User: The target is a kinesin light chain from leotiomyceta: MNNLASTFGNQGRWREAEELFMQVMEISVRVLGKEHPDTLTCMNNLAHTLKHTRSLGEAMELLNSCLKLCIKILGATHPNTRAVVGTFVLWQQEVEASDIESAAAAMAACAD
The starting antibody Fv is: VH: EVQLLESGGGLVQPGGSLRLSCAASGFTSDISRLNWVRQAPGKGLEWVSSISDKNDSTYYADSVKGRFTISRDNSKNTLYLQMNSLRAEDTAVYYCAGPLKGRESNVWGQGTTVTVSS VL: DIQMTQSPSSLSASVGDRVTITCRSSQRLILYLNWYQQKPGKAPKLLIFVAAFLLSGVPSRFRGSGSETDFTLTISGLQPEDSATYYCQQTNSNYRTFGGGTKVEIK

This is the structural model for those sequences.
Amino acid sequence: MNNLASTFGNQGRWREAEELFMQVMEISVRVLGKEHPDTLTCMNNLAHTLKHTRSLGEAMELLNSCLKLCIKILGATHPNTRAVVGTFVLWQQEVEASDIESAAAAMAACAD
Amino acid sequence: EVQLLESGGGLVQPGGSLRLSCAASGFTSDISRLNWVRQAPGKGLEWVSSISDKNDSTYYADSVKGRFTISRDNSKNTLYLQMNSLRAEDTAVYYCAGPLKGRESNVWGQGTTVTVSS
Amino acid sequence: DIQMTQSPSSLSASVGDRVTITCRSSQRLILYLNWYQQKPGKAPKLLIFVAAFLLSGVPSRFRGSGSETDFTLTISGLQPEDSATYYCQQTNSNYRTFGGGTKVEIK
């Protein structure tokens, strides 16, 4: 399922990829837990998909949650964590360039 | 490699005006947001102003709002800070700086000194 | 504007010591915080970005931690070349506010 969703994204079929990644995410959280490395991979893939299907702000919110967990679980030097922080830097710069509400403000709006 | 070089500093009387320049060289499209940051003698860093790399939005610290104007000329790869109604407390080294697009690093100039004194 | 409160304003420590510098924000930053080192007569140098990530070439004795409103820079095993002033900077808003700085001196 995760490989099929990634294939849809690579083909530009973003809505189909979103649907599959949402299903994979729900299953992964239930079966493996929200802190499992495979769940973090799904969070990252879903964030990239949401950037295309929804908004940069929504994508950034999920990416922020993913990055915090990557630091906690994998550590700041782990290659997967470094990849996610690279995306974080790029997208934050895009947020600033477009005058979209910052990721921190979006996270504050969604905080439990 | 992107480099930033400030110029236009000098001695000016209170109430006077001065225009700072920050010349960018190298891959200047790699800078996402340009900033002016100043440091008064013996004091900490103070963010002064920034301009979006898309050039639509400008932002100012309260201490300079209404007196300073940030601008840029993309044809010359140059950032400007027009400083009007200068005060003694504006005396500082002025740096230009900005993050590199898609990278964790940023670039800083060497600074240019502004002295506001009678 | 987001206010950044940095403490202590100065400290004196011995080579080999562990020192801790704190930075508190008036608003929630998530991870949008940088740490800079500045030596006299030089432009500031970025050490840590996104609260916890060391720039290439920065010694592993430096560590950034924290999130939201409370952030920490730790130097484990202080060296003579670490004598400098350290600044936090919020990057959550268009107003890139700095903390007041912490001067670190070697005894």
Where do they meet?

Advisor: On a mostly helical surface. VL covers a hydrophobic patch including target L67, I71, V85 and F88, while VH meets the target's Q93 to D99 stretch. Numbering is sequential along each chain, and residues without a VH or VL label are the target's. All structures and outcomes here are computed, with no experimental check. Each variant is built on and compared with the reference, the best design so far.

User: Is VL F49L predicted to outperform the reference?

Advisor: No, it is predicted to underperform badly. Framework residue VL F49 packs against V85 and V89, and with leucine no reliable pose emerges. The smaller side chain may cover these valines poorly.

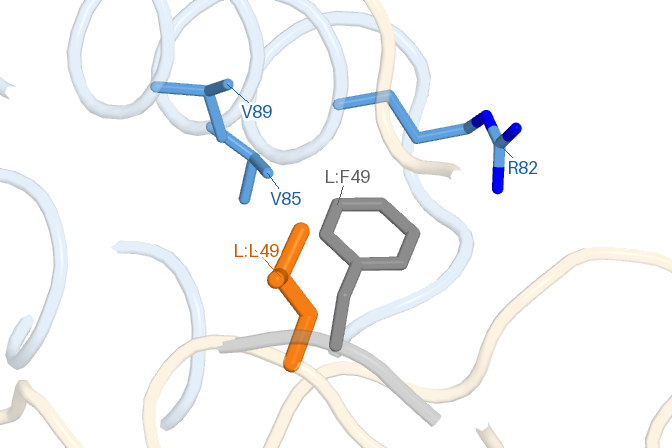
VL F49L near R82, V85 and V89, with the old side chain gray, the new one orange and target residues blue. Dashes in these pictures mark polar contacts in a single prediction; the discussion ignores those that don't recur across predictions.

User: Characterise the binding outcome of VH K101Y.

Advisor: Severely impaired binding is predicted. VH K101, in CDR-H3, only grazes Q93, yet tyrosine leaves the pose uncertain. That faint contact doesn't explain the loss.

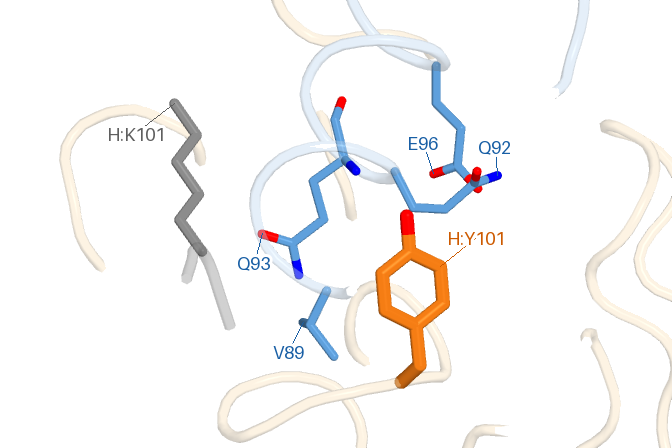
VH K101Y overlaid on the reference pose, near Q92, Q93 and E96.

User: How would VH S32E change the interaction?

Advisor: It is expected to weaken it greatly. VH S32, in CDR-H1, rests against Q93, and glutamate yields no dependable pose. Its negative charge may be unwelcome near E96.

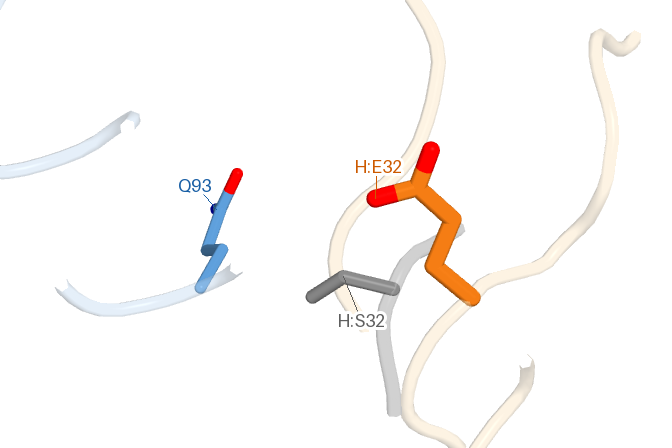
VH S32E overlaid on the reference pose, near Q93.

User: Would VH K101F outcompete the reference?

Advisor: No, it is predicted to lose heavily. Like tyrosine, phenylalanine gives no settled pose, so the hydroxyl is unlikely to be the problem. Ring bulk or the lost positive charge could be.

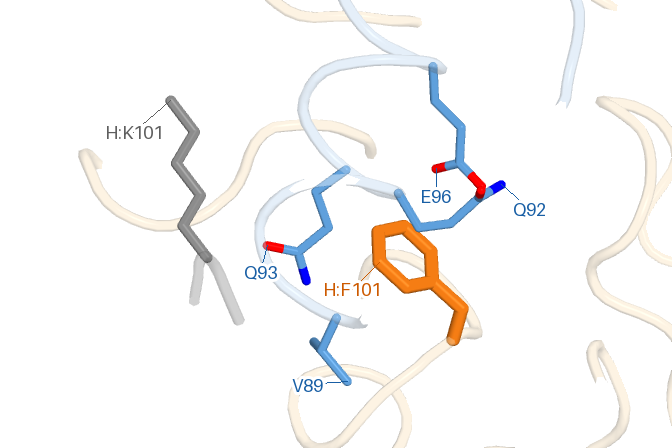
VH K101F overlaid on the reference pose, near Q92, Q93 and E96.

User: What happens to affinity with VL L31R?

Advisor: Predicted affinity holds about steady. In CDR-L1, leucine packs against L67, K68 and I71. Arginine keeps the first two, reaches F88 and hydrogen-bonds to N64. New contacts form with A103 and the F88 backbone, but the VL E68 salt bridge to K68 and the VH Y59 hydrogen bond to D99 disappear. Gains and losses seem to cancel.

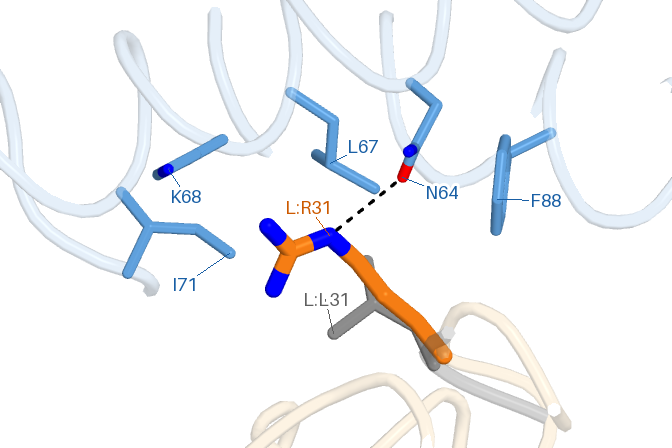
VL L31R among N64, L67, K68, I71 and F88.

User: Is VH L100D worth pursuing?

Advisor: No, it is predicted to bind far worse, with no trustworthy pose. VH L100 hydrogen-bonds to Q93 through its backbone, so the leucine side chain may help hold CDR-H3 in shape.

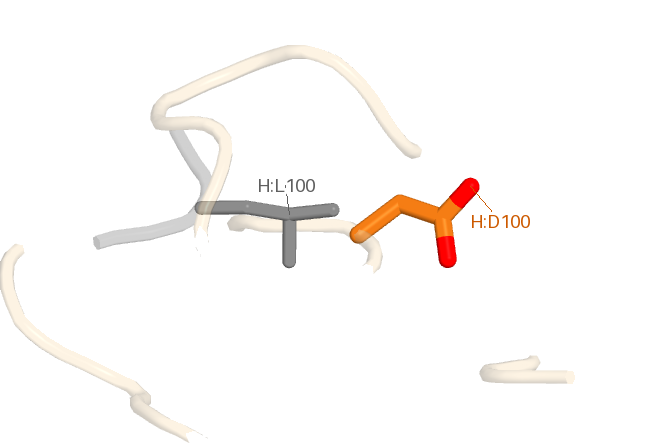
VH L100D overlaid on the reference pose, with no target residue close enough to draw.

User: Does VL N92D outperform the reference?

Advisor: No, it is predicted to underperform. In CDR-L3, asparagine touches A104 and hydrogen-bonds to its backbone. Aspartate makes no lasting contact, and the VL E68 salt bridge to K68 also goes. The added negative charge may be responsible.

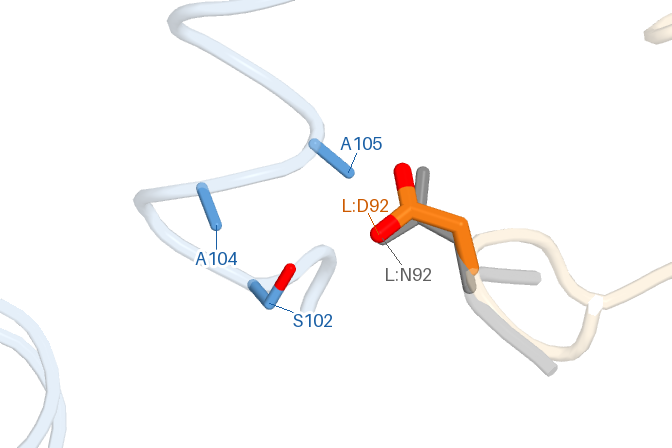
VL N92D near S102, A104 and A105.

User: Characterise the outcome of VL I30L.

Advisor: Predicted binding is essentially unchanged. This CDR-L1 position keeps N64 but loses M107. VL R28 gains a salt bridge to E61 and VL L31 reaches F88, while VH S57 lets go of D99 and VL F49 of V85. It looks like an even trade.

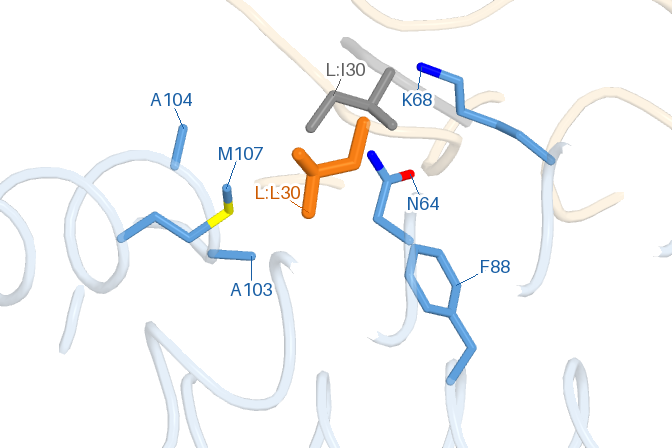
VL I30L near N64, F88 and M107.

User: How would VL L29Y change the interaction?

Advisor: It is expected to make little difference. This CDR-L1 leucine has no persistent target contact, whereas tyrosine lies against M107 and A108, and VL L31 shifts from L67 to F88. The extra packing apparently adds little.

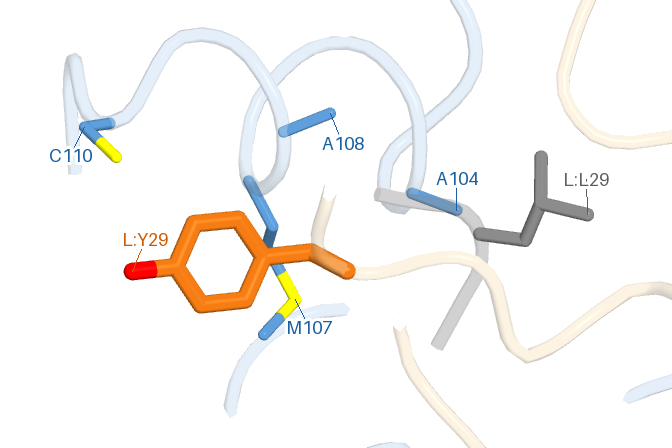
VL L29Y near M107 and A108, with the old binder overlaid on the new pose.

User: Would VL Y32F outcompete the reference?

Advisor: No, it is predicted to lose by a wide margin. This CDR-L1 tyrosine packs against F88 and Q92, and removing just its hydroxyl leaves no reliable pose. The hydroxyl seems important, though the reference's contacts don't show why.

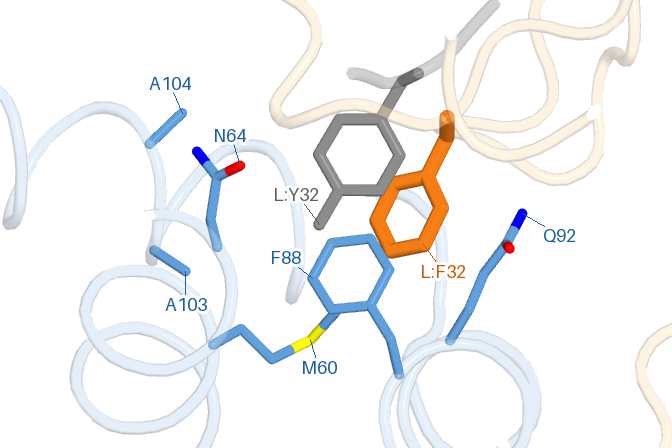
VL Y32F near N64, F88 and Q92.

User: What happens to affinity with VL R96S?

Advisor: Predicted affinity falls sharply, and the pose becomes uncertain. VL R96, in CDR-L3, forms a salt bridge with the target's E96. Serine has neither the charge nor the reach, which probably explains the drop.

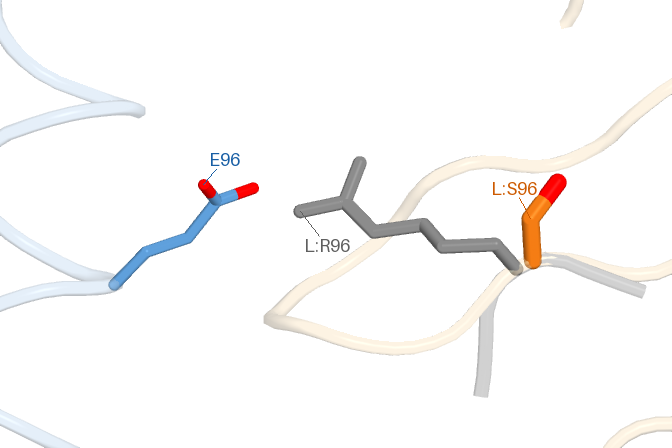
VL R96S near the target's E96.

User: Is VL F53I worth pursuing?

Advisor: Not for binding, which is predicted to stay level. In CDR-L2, phenylalanine covers L67, I71, A76, T81 and V85, and isoleucine retains I71, A76 and V85. VL V50 loses V85, but VL F49 reaches F88 and VL Y32 hydrogen-bonds to N64, perhaps compensating.

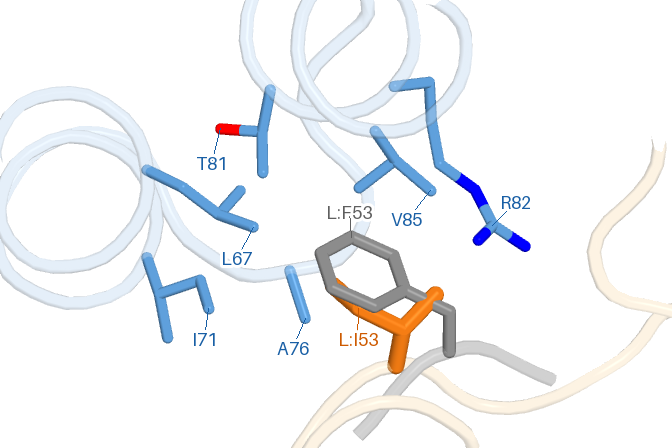
VL F53I among L67, I71, A76, T81 and V85.

User: Does VL L31T outperform the reference?

Advisor: No, it is predicted to bind less well. Threonine hydrogen-bonds to N64, as arginine does, but gives up the packing on L67, K68 and I71. This position seems to need a side chain long enough to lie against the helix.

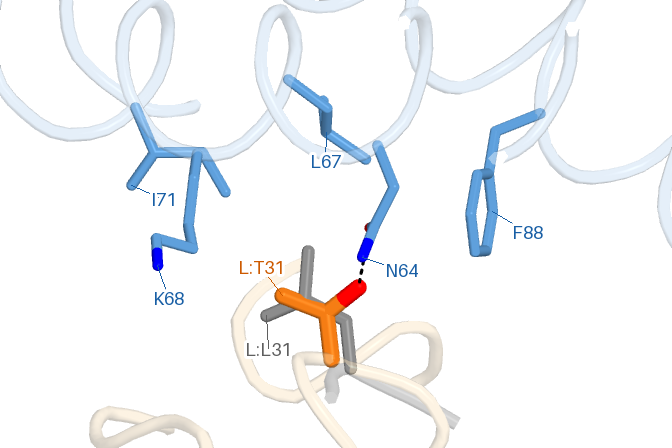
VL L31T near N64, L67, K68 and I71.

User: Characterise the outcome of VH S32H.

Advisor: Improved binding is predicted, making this the new reference. Histidine keeps serine's contact with Q93 and adds a hydrogen bond to E96. Unlike glutamate, it can readily donate a hydrogen bond to a carboxylate, which plausibly explains their opposite outcomes.

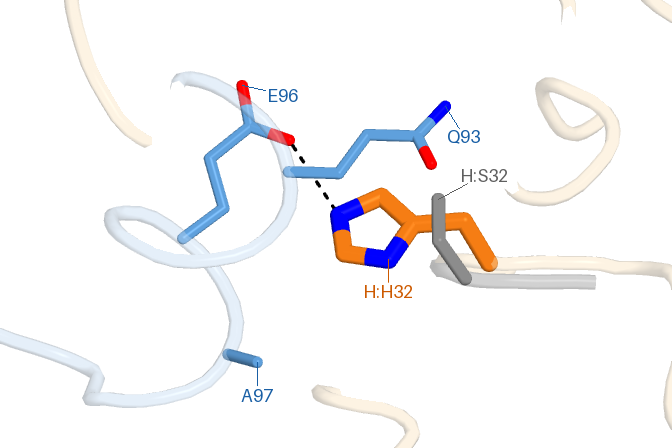
VH S32H near Q93, E96 and A97.

User: How would VH L100Y change the interaction?

Advisor: It is expected to weaken it severely. The pose, with its backbone hydrogen bond to Q93, is no longer dependable. Since aspartate and tyrosine both fare badly, the loop may rely on leucine's particular size and nonpolar character.

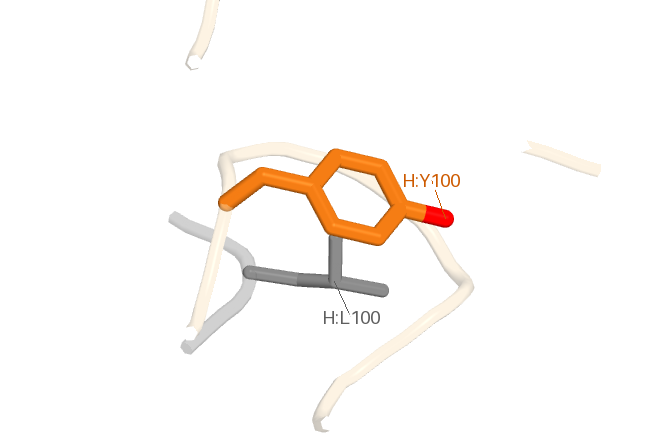
VH L100Y overlaid on the reference pose, with no target residue close enough to draw.

User: Would VL Y32D outcompete the reference?

Advisor: No, it is predicted to fall far behind, without a settled pose. Aspartate removes the ring that lies against F88 and Q92. Given the phenylalanine result, both ring and hydroxyl may be needed.

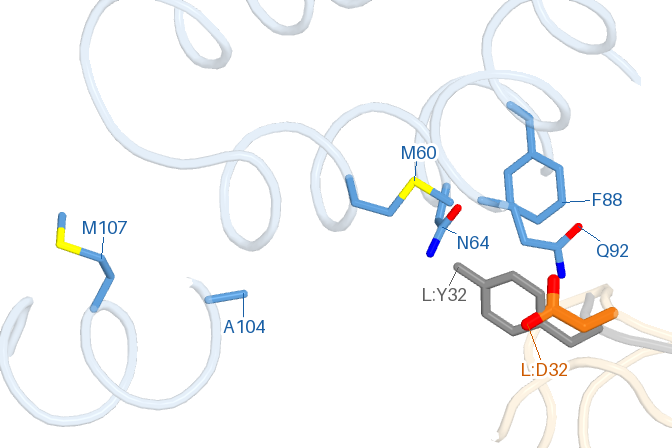
VL Y32D near N64, F88 and Q92.

User: What happens to affinity with VL N92Y?

Advisor: Predicted affinity rises, and this variant becomes the reference, keeping VH S32H. Asparagine by now only brushes A104 and A105, and tyrosine makes no lasting target contact, so the contacts don't explain the gain. It does suggest that aspartate's deficit involves more than a lost hydrogen bond.

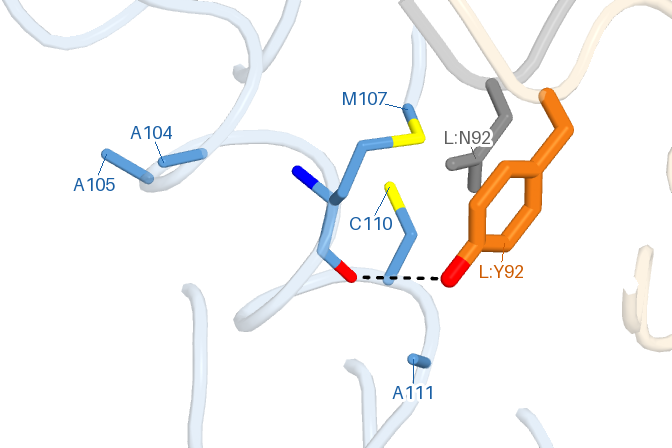
VL N92Y near A104, A105 and M107.

User: Is VH S52I worth pursuing?

Advisor: Yes, it is predicted to bind better and is carried forward. In CDR-H2, serine scarcely reaches E96 and A97, whereas isoleucine packs against both. VH N55 also gains packing on A97 and a hydrogen bond to its backbone, while VH R33 loses its hydrogen bond to the E96 backbone. The larger nonpolar side chain probably fills a gap.

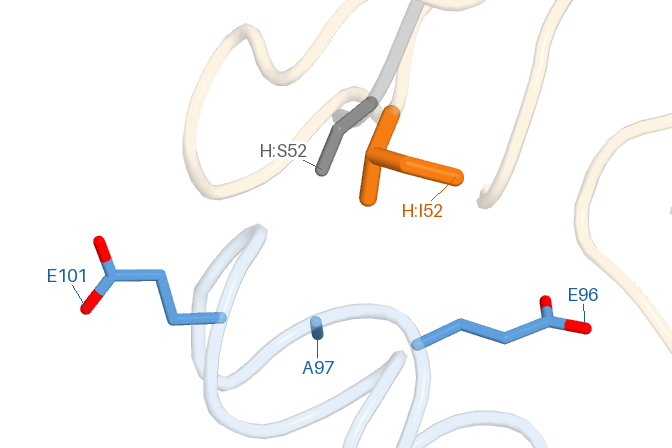
VH S52I near E96, A97 and E101.

User: Which design is best overall?

Advisor: VH S32H + VH S52I + VL N92Y, which has a confidently modelled interface and is predicted to bind far better than the start: VH: EVQLLESGGGLVQPGGSLRLSCAASGFTSDIHRLNWVRQAPGKGLEWVSSIIDKNDSTYYADSVKGRFTISRDNSKNTLYLQMNSLRAEDTAVYYCAGPLKGRESNVWGQGTTVTVSS VL: DIQMTQSPSSLSASVGDRVTITCRSSQRLILYLNWYQQKPGKAPKLLIFVAAFLLSGVPSRFRGSGSETDFTLTISGLQPEDSATYYCQQTYSNYRTFGGGTKVEIK

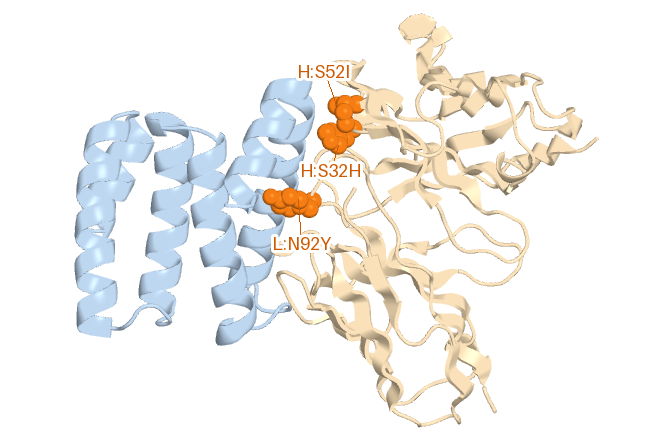
The final complex, target pale blue and binder pale orange, with the substituted side chains as orange spheres.

User: What does this target want from a binder?

Advisor: Around Q93, E96 and A97, the predictions favor hydrogen-bond donors, positive charge and close packing. VH H32 hydrogen-bonds to E96, VH R33 and VL R96 form salt bridges with it, and VH I52 packs against E96 and A97. VH L100 and VH G102 hold Q93 through their backbones.

On the hydrophobic patch, they favor phenylalanine at VL 49, tyrosine at VL 32, a long side chain at VL 31 and a sizeable nonpolar one at VL 53. VL 29 and VL 30 tolerate the substitutions tried, and tyrosine is preferred at VL 92 for unclear reasons.

They argue against acidic residues at VH 32, VH 100, VL 32 and VL 92, aromatic rings at VH 100 and VH 101, and trimming VL L31, VL Y32, VL F49 or VL R96.